Designing a minibinder against a sand fly globin

The chemical problem at this site is how to cover a mixed surface. Methionine, proline and phenylalanine lie close to several arginines and to a loop with exposed backbone and asparagine groups, so a binder must reconcile nonpolar packing with charge and hydrogen bonding. The target is a globin domain-containing protein from Phlebotominae, possibly just one domain of it, and the binder has 67 residues in two helices. All structures and outcomes here are computed predictions, not measurements.

Target sequence: MPSLTPEQIEIVKCTWECVAKAPEDSGVAILLRFFEKYSHNQKYFPFRNVPFDELKDNSMFRSHGGRVIAVFQKSVDALSTNDPMGTLQEIWTEIAKTHFRRHIKQESFNELQEVILEILTAACNLNEEQQTAWTVTLAIIFEIIRKELDCLAE

Starting binder: MLTRAERLRRRLMRDARRNARRFRRKVGDSPEGRAEYRDYVEDALEWIREAVEEVAAEEAAEEEEQQ

The two are predicted to dock like this:
């Protein structure tokens, strides 16, 4: 598994500011694209019976978008700690556990990983180096999730 | 004055009631439908409780830092 260089950490922290300016709207954009592209994922949420065109104004949906961004904010902040990998492990192991209890599978996380990179790239106009830094970051995060889901399934 | 967590709860409950009415119409009045409806409502209320508790914990931590 690749690791982040100090240069890549700085890229991730700097480019994240684009999202941090409007966290709820950014989370909403990611989730709208997620459910547009992979609609089977909506079934895991209390807003599963809300029509797609009403989601953006649904407060449960918007709140979930903000919560997703809050976890990524903690993850970006973790990159500046004394133990970035240990901190990411703590954060994302807990996310994996809560989602496992709701029967959410690795496929859904893989789909979300793709959508996050797509939306960040488009909304923040990421160049190739910035996309690479985020690809490495997301790979680290989603590998933590995969390992924990595999462990819980045993 | 309502706290951030209390304002969130009110918004989430309003939408949850609307979603629940929609689900109630979908599953119908059979014993099986009523059971599905109850499970849906319990899941939605638990989801709301979790979301609101996160905001309340953030508010409590912010108040502690200011002291």
């Amino acid at each position: 598994m690749p690791s982040l260089t100090p240069e890549q950490i700085e890229i991730v922290k700097c480019t994240w500011e684009c999202v941090a300016k409007a966290p709820e709207d950014s989370g909403v954009a990611i989730l709208l694209r997620f459910f547009e592209k992979y609609s089977h994922n909506q079934k895991y949420f209390p807003f599963r019976n809300v029509p797609f065109d009403e989601l953006k104004d649904n407060s449960m949906f918007r709140s979930h978008g903000g919560r997703v961004i809050a976890v990524f904010q903690k993850s970006v902040d973790a990159l500046s700690t004394n133990d970035p990998m240990g901190t990411l492990q703590e954060i994302w192991t807990e996310i994996a556990k809560t989602h496992f209890r709701r029967h959410i599978k690795q496929e859904s996380f893989n789909e979300l990983q793709e959508v996050i990179l797509e939306i960040l790239t488009a909304a923040c106009n990421l160049n190739e180096e910035q996309q690479t830094a985020w690809t490495v970051t997301l790979a680290i995060i989603f590998e933590i999730i995969r390992k924990e889901l595999d462990c819980l399934a045993e | 004055m309502l706290t951030r967590a209390e304002r969130l709860r009110r918004r989430l409950m309003r939408d949850a009631r609307r979603n629940a009415r929609r689900f109630r119409r979908k599953v119908g009045d059979s014993p099986e439908g009523r059971a599905e409806y109850r499970d849906y409502v319990e899941d939605a209320l638990e989801w709301i409780r979790e979301a609101v508790e996160e905001v309340a914990a953030e508010e409590a931590a912010e108040e502690e830092e200011q002291q």

In the starting model, binder helix 1 runs past the target's Ser59 and Met60 toward its loop residue Asn49. Helix 2 faces the target's Pro46, Arg48, Met60, His64, Arg67 and Arg102. Each variant is made from and compared with the best design so far, called the reference, which is initially the starting binder.

1. Leucine in place of Asp15 and threonine in place of Asn19, both on helix 1, give a much poorer predicted binder. Asp15 hydrogen-bonds to the side chain and backbone of target Ser59, which a leucine side chain cannot do, while Asn19 only brushes the target. The variant has no reliable pose. Losing the Ser59 bonds is a plausible cause, though either change could contribute.

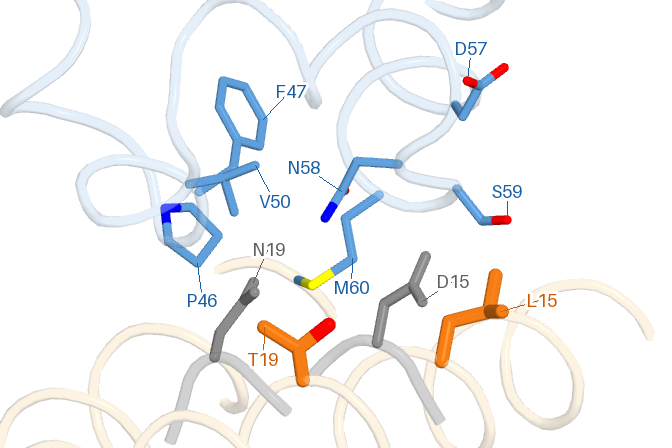
Leucine and threonine in place of Asp15 and Asn19 near target Val50, Asn58, Ser59 and Met60, with old side chains gray, new ones orange and target residues blue. Throughout, dashed lines are the polar contacts of just the one model drawn; some don't hold up in repeat predictions, and the text doesn't count them.

2. Aspartate in place of Leu12 on helix 1, with leucine in place of Asp43 on helix 2, is predicted to impair binding. Leu12 rests against target Ser59 and Met60, and Asp43 forms a salt bridge with target Arg102. The pair puts a charge on a nonpolar contact and removes one from an ion pair, and the binder can no longer be placed with confidence.

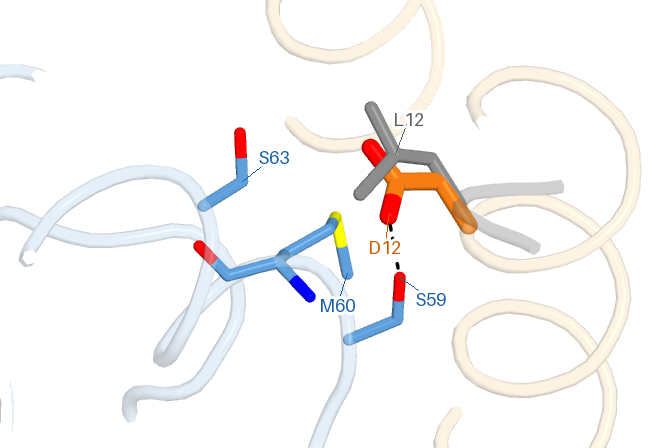
Aspartate in place of Leu12, beside target Ser59, Met60 and Ser63.

3. With phenylalanine in place of Tyr40 and glutamate in place of Trp47, both on helix 2, the variant is a better predicted binder. Phe40 gives up tyrosine's hydrogen bond to the backbone of target Pro46, but still lies against Arg48 and now reaches Asn49. Glu47 keeps tryptophan's packing on target Pro46 and Met60, hydrogen-bonds to His64, and forms salt bridges with Arg67 and Arg102. Binder Glu50 also pairs with Arg67, while binder Arg11 loses its backbone hydrogen bond to Ser59. An acid plausibly suits these arginines, but the changes share the credit, and both enter the reference.

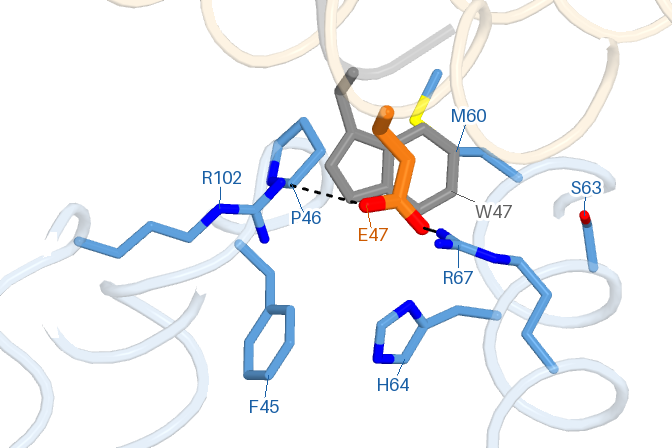
Glutamate in place of Trp47, among target Pro46, Met60, His64, Arg67 and Arg102.

4. Arginine in place of Phe40 and glutamine in place of Ala51, both on helix 2, are predicted to impair binding severely. Phe40 lies against target Arg48 and Asn49, and Ala51 just grazes target Ser63 and Arg67. No dependable pose emerges. Arg40 may be repelled by Arg48, or the longer Gln51 may lack room.

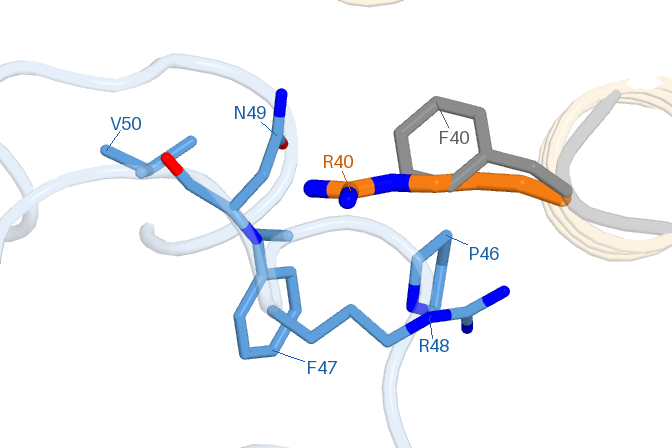
Arginine in place of Phe40, laid onto the earlier design's pose beside target Pro46, Arg48 and Asn49.

5. Tryptophan in place of Arg11 and leucine in place of Phe23, both on helix 1, make a poorer predicted binder. Trp11 leans on target Ser59 as arginine did, but Leu23 scarcely reaches target Asn49, which the ring contacted. Binder Asp15 loses a hydrogen bond to Ser59, Arg22 its salt bridge with target Glu54, and Phe40 its contact with Asn49. On helix 2, Ala44 meets target Met60 and Glu46 pairs with target Arg101, but binder Arg49 also approaches that like charge. The binder appears to shift at the expense of helix 1.

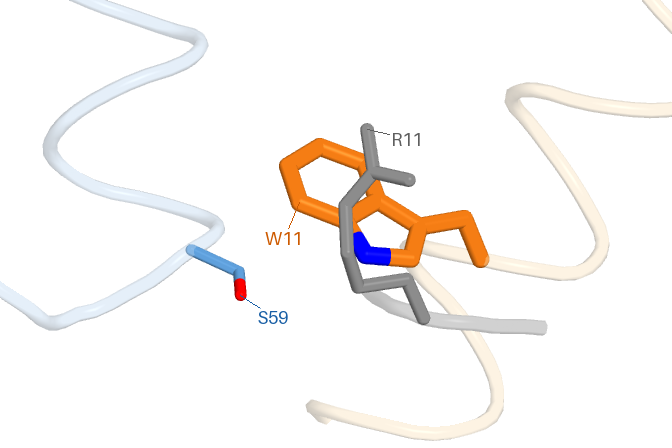
Tryptophan in place of Arg11, next to target Ser59.

6. Tyrosine in place of both Asp15 on helix 1 and Asp43 on helix 2 yields a far poorer predicted binder. In the reference, Asp15 hydrogen-bonds to target Ser59, while Asp43 touches target Pro46 and now pairs with Arg48. Bulky neutral rings are unlikely to reproduce those carboxylate interactions, and the pose becomes uncertain. Each aspartate has now been replaced twice, though never alone.

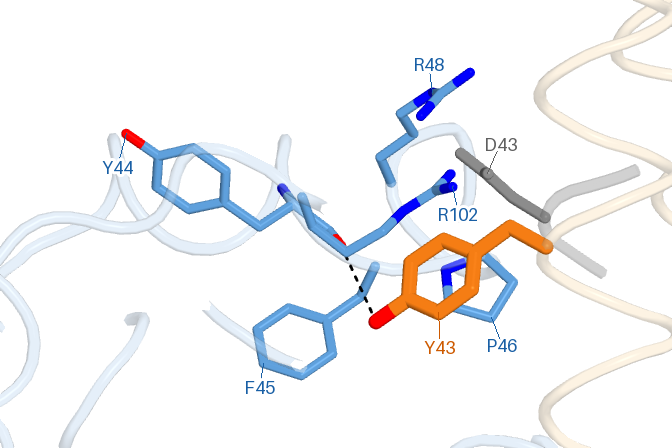
Tyrosine in place of Asp43, near target Pro46, Arg48 and Arg102.

7. Arginine in place of Leu12 and leucine in place of Ala16, a turn apart on helix 1, are predicted to impair binding greatly. Leu12 covers target Ser59 and Met60, and Ala16 lightly touches Met60. A charge and extra bulk may both be awkward against that methionine, but without a trustworthy pose this remains an inference.

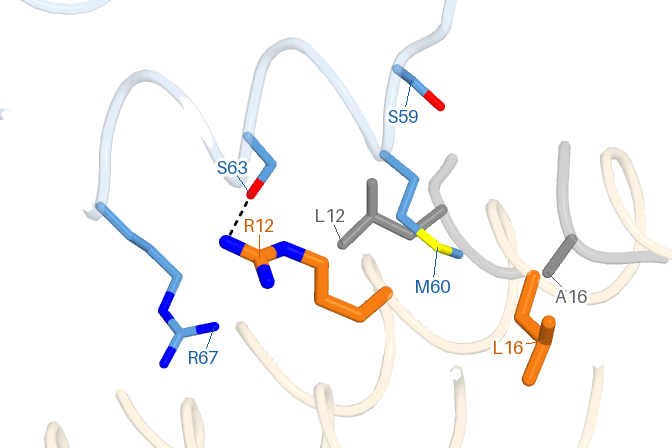
Arginine and leucine in place of Leu12 and Ala16, near target Ser59, Met60, Ser63 and Arg67.

8. Lysine in place of Leu12, on its own, makes a much poorer predicted binder. This single change on helix 1 is enough to leave the complex without a credible pose. Leucine's branched hydrocarbon presumably fits against target Ser59 and Met60 in a way that a flexible, charged chain cannot.

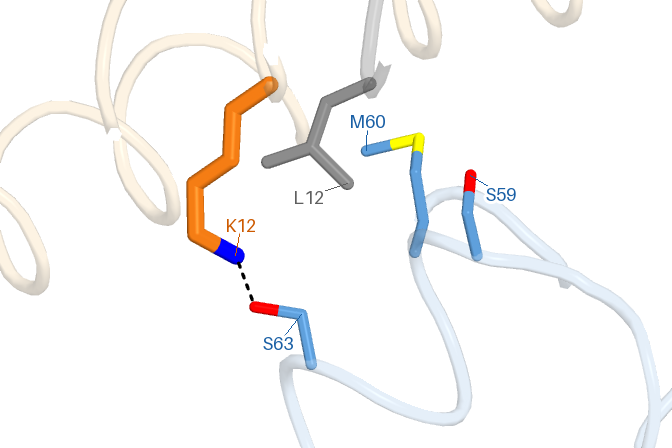
Lysine in place of Leu12, beside target Ser59, Met60 and Ser63.

9. Glycine in place of Leu12 and glutamine in place of Arg22, both on helix 1, are predicted to impair binding sharply. Glycine offers no side chain to target Ser59 and Met60 and tends to loosen helices, while glutamine cannot keep the salt bridge to target Glu54. Again the placement is unreliable. What all the replacements of Leu12 share is the loss of its nonpolar shape, which suggests that this packing matters.

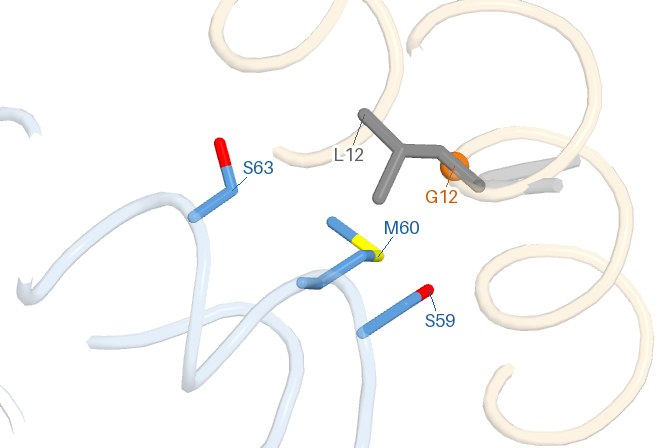
Glycine in place of Leu12, facing target Ser59, Met60 and Ser63.

10. Glutamate in place of Pro31, at the start of helix 2, leaves predicted binding about the same. Neither residue makes a lasting contact with the target, so the added charge has no evident partner. The reference is still variant 3.

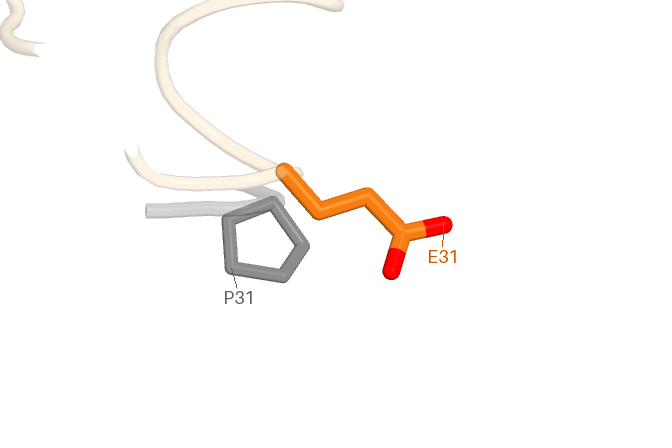
Glutamate in place of Pro31, with no target residue close enough to draw.

11. Aspartate in place of Glu46 on helix 2 makes little difference to predicted binding. Glutamate only skims target Arg101, and the shorter acid has no steady contact, while neighboring Glu47 gains packing against target His64. The contact lost seems too marginal to matter, and the change is not kept.

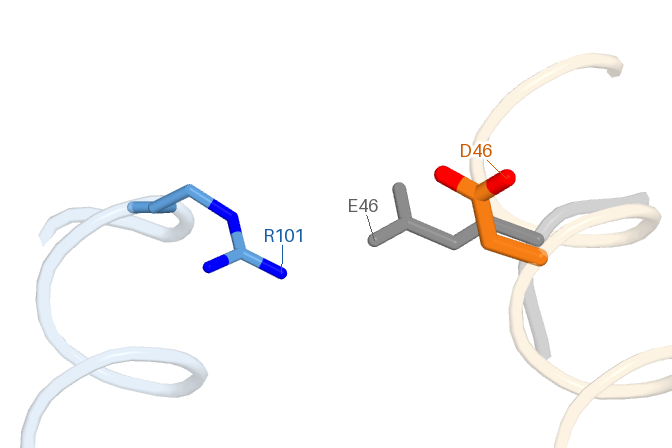
Aspartate in place of Glu46, near target Arg101.

12. Lysine in place of Arg18 on helix 1, with phenylalanine in place of Glu47 on helix 2, is predicted to improve binding. Neither residue at position 18 engages the target steadily. Binder Phe47 gives up glutamate's hydrogen bond and salt bridges, and packs against the target's Pro46, Met60, His64 and its own Phe47. Binder Arg11 regains its backbone bond to Ser59 and Ala51 meets Arg67, while Ile48 leaves Met60. The ring is the likelier cause, though it is not tested alone: this largely nonpolar patch may suit phenylalanine better than the larger tryptophan or a charged group. Both changes pass into the reference.

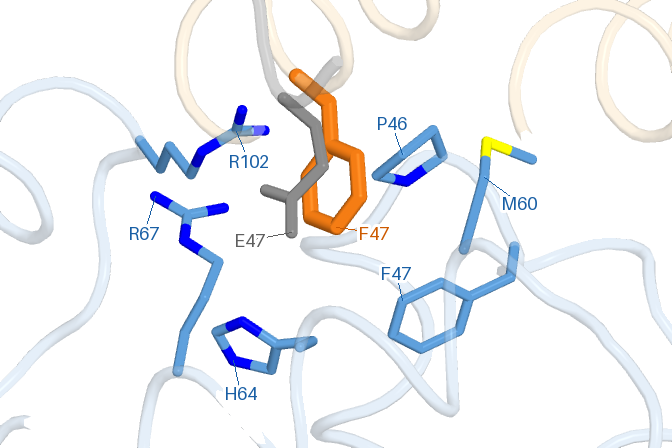
Phenylalanine in place of Glu47, among target Pro46, Phe47, Met60, His64, Arg67 and Arg102.

13. With aspartate in place of the binder's Glu54 on helix 2, predicted binding is essentially unchanged. The shorter acid still forms the salt bridge with target Arg67, and binder Ile48 returns to Met60. Either length apparently serves a flexible arginine, and the reference keeps glutamate.

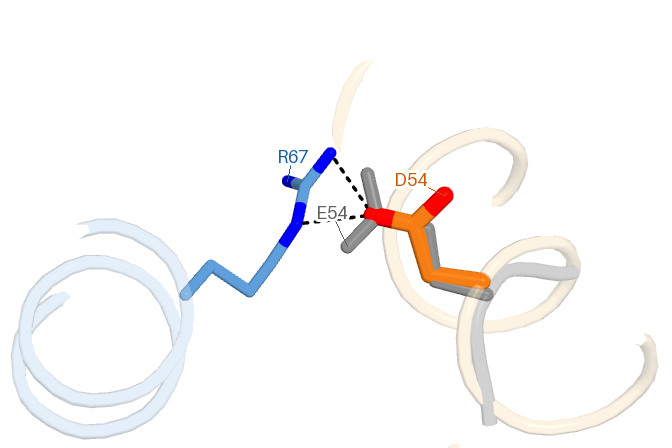
Aspartate in place of binder Glu54, opposite target Arg67.

14. Tryptophan in place of Phe23 on helix 1 gives a poorer predicted binder. Both rings lie against target Asn49, but binder Arg11 loses its backbone hydrogen bond to Ser59. The larger ring may nudge the helix, although the contacts explain little here.

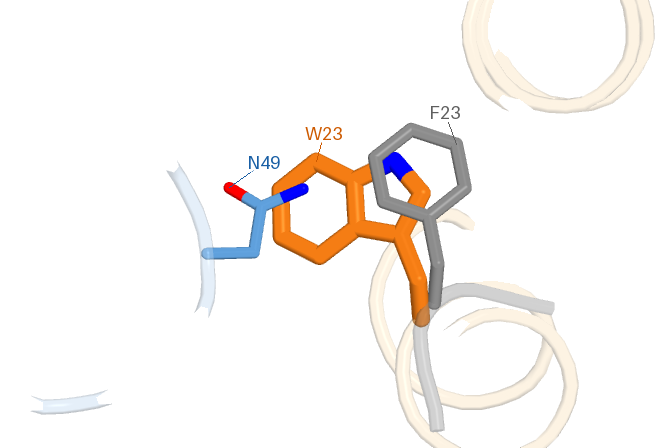
Tryptophan in place of Phe23, beside target Asn49.

15. Lysine in place of Arg24 on helix 1 and arginine in place of Glu65 near the end of helix 2 have no clear effect on predicted binding. Neither position holds a steady target contact before or after. Binder Ile48 again meets target Met60 without evident benefit, and variant 12 remains the reference.

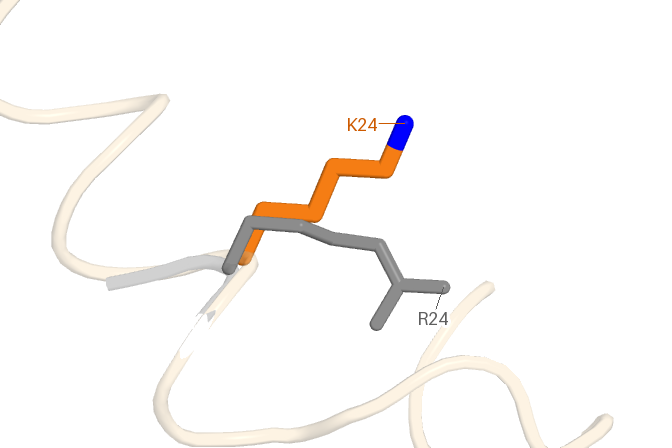
Lysine in place of Arg24, with no target residue within drawing range.

16. Glutamate in place of Lys26, late in helix 1, is predicted to improve binding. Lys26 hydrogen-bonded to target Asn49 in the starting model but has no stable contact in the reference. Glu26 only grazes Asn49, yet binder Arg22 gains a hydrogen bond to that residue's backbone. An acid one turn from Arg22 may steady it and ease repulsion along this very basic helix. This variant becomes the reference.

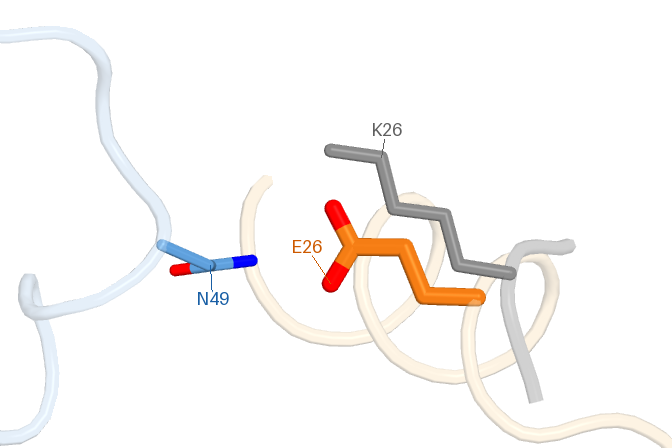
Glutamate in place of Lys26, near target Asn49.

17. Glutamate in place of Ala61 and arginine in place of Glu63 leave predicted binding much as it was. Both lie toward the end of helix 2, with no persistent target contact in either form, and neither is kept.

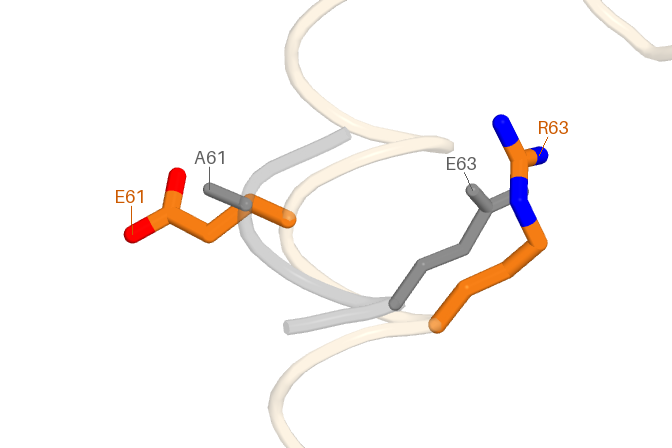
Glutamate and arginine in place of Ala61 and Glu63, with no target residue near enough to show.

18. Glutamate in place of Asp39 on helix 2 gives a comparable predicted binder. The charge is conserved and neither acid holds on to the target, so the reference stands.

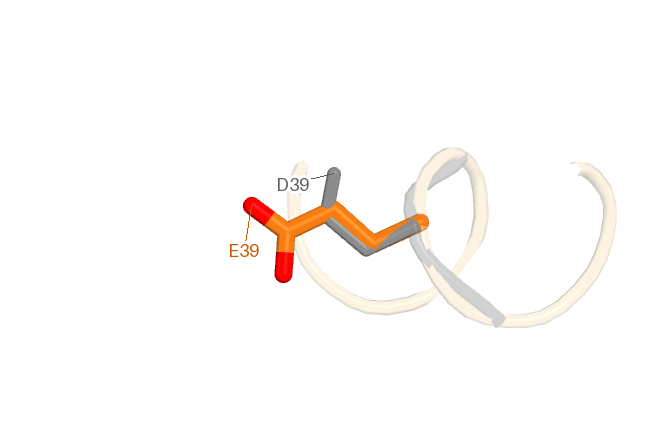
Glutamate in place of Asp39, with no target residue close enough to appear.

The best design is variant 16, which carries Lys18, Glu26, Phe40 and Phe47. It is a far better predicted binder than the starting design, and its interface is modelled with confidence.

Final binder: MLTRAERLRRRLMRDARKNARRFRREVGDSPEGRAEYRDFVEDALEFIREAVEEVAAEEAAEEEEQQ

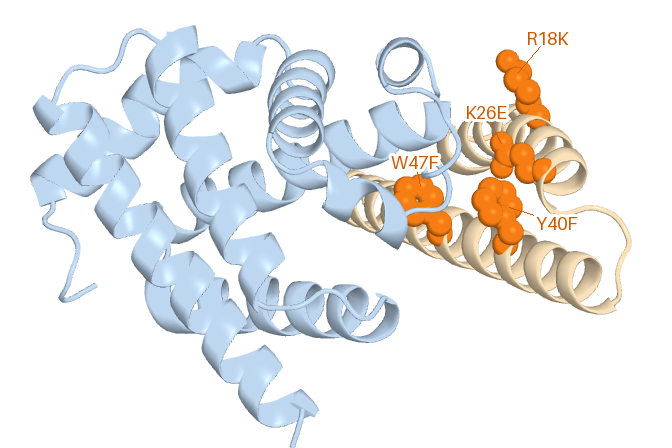
The final complex, with the target pale blue, the binder pale orange and side chains that differ from the start as orange spheres.

For this target, the predictions favor a nonpolar center bordered by polar contacts. Binder Leu12 and Ile48 cover target Met60, binder Phe47 sits against target Pro46, Phe47, Met60 and His64, and binder Phe40 lies on target Arg48 and Asn49. Along helix 1, Arg11 and Asp15 hydrogen-bond to target Ser59, Asn19 and Arg22 bond to target Asn49, and Arg22 also pairs with target Glu54. An acid is favored at position 26, and phenylalanine over tryptophan at 23. On helix 2, the acids Asp43, Glu50 and Glu54 meet target Arg102, Arg101 and Arg67 respectively, with aspartate serving equally at 54.

The clearest thing to avoid is giving up Leu12 for a charged residue. The predictions also disfavor glycine there, neutral replacements for Asp15 or Asp43, arginine at 40 and added bulk at 16 or 51, though that evidence comes from paired changes. The substitutions tried away from the interface, at 24, 31, 39, 61, 63 and 65, do little to predicted binding.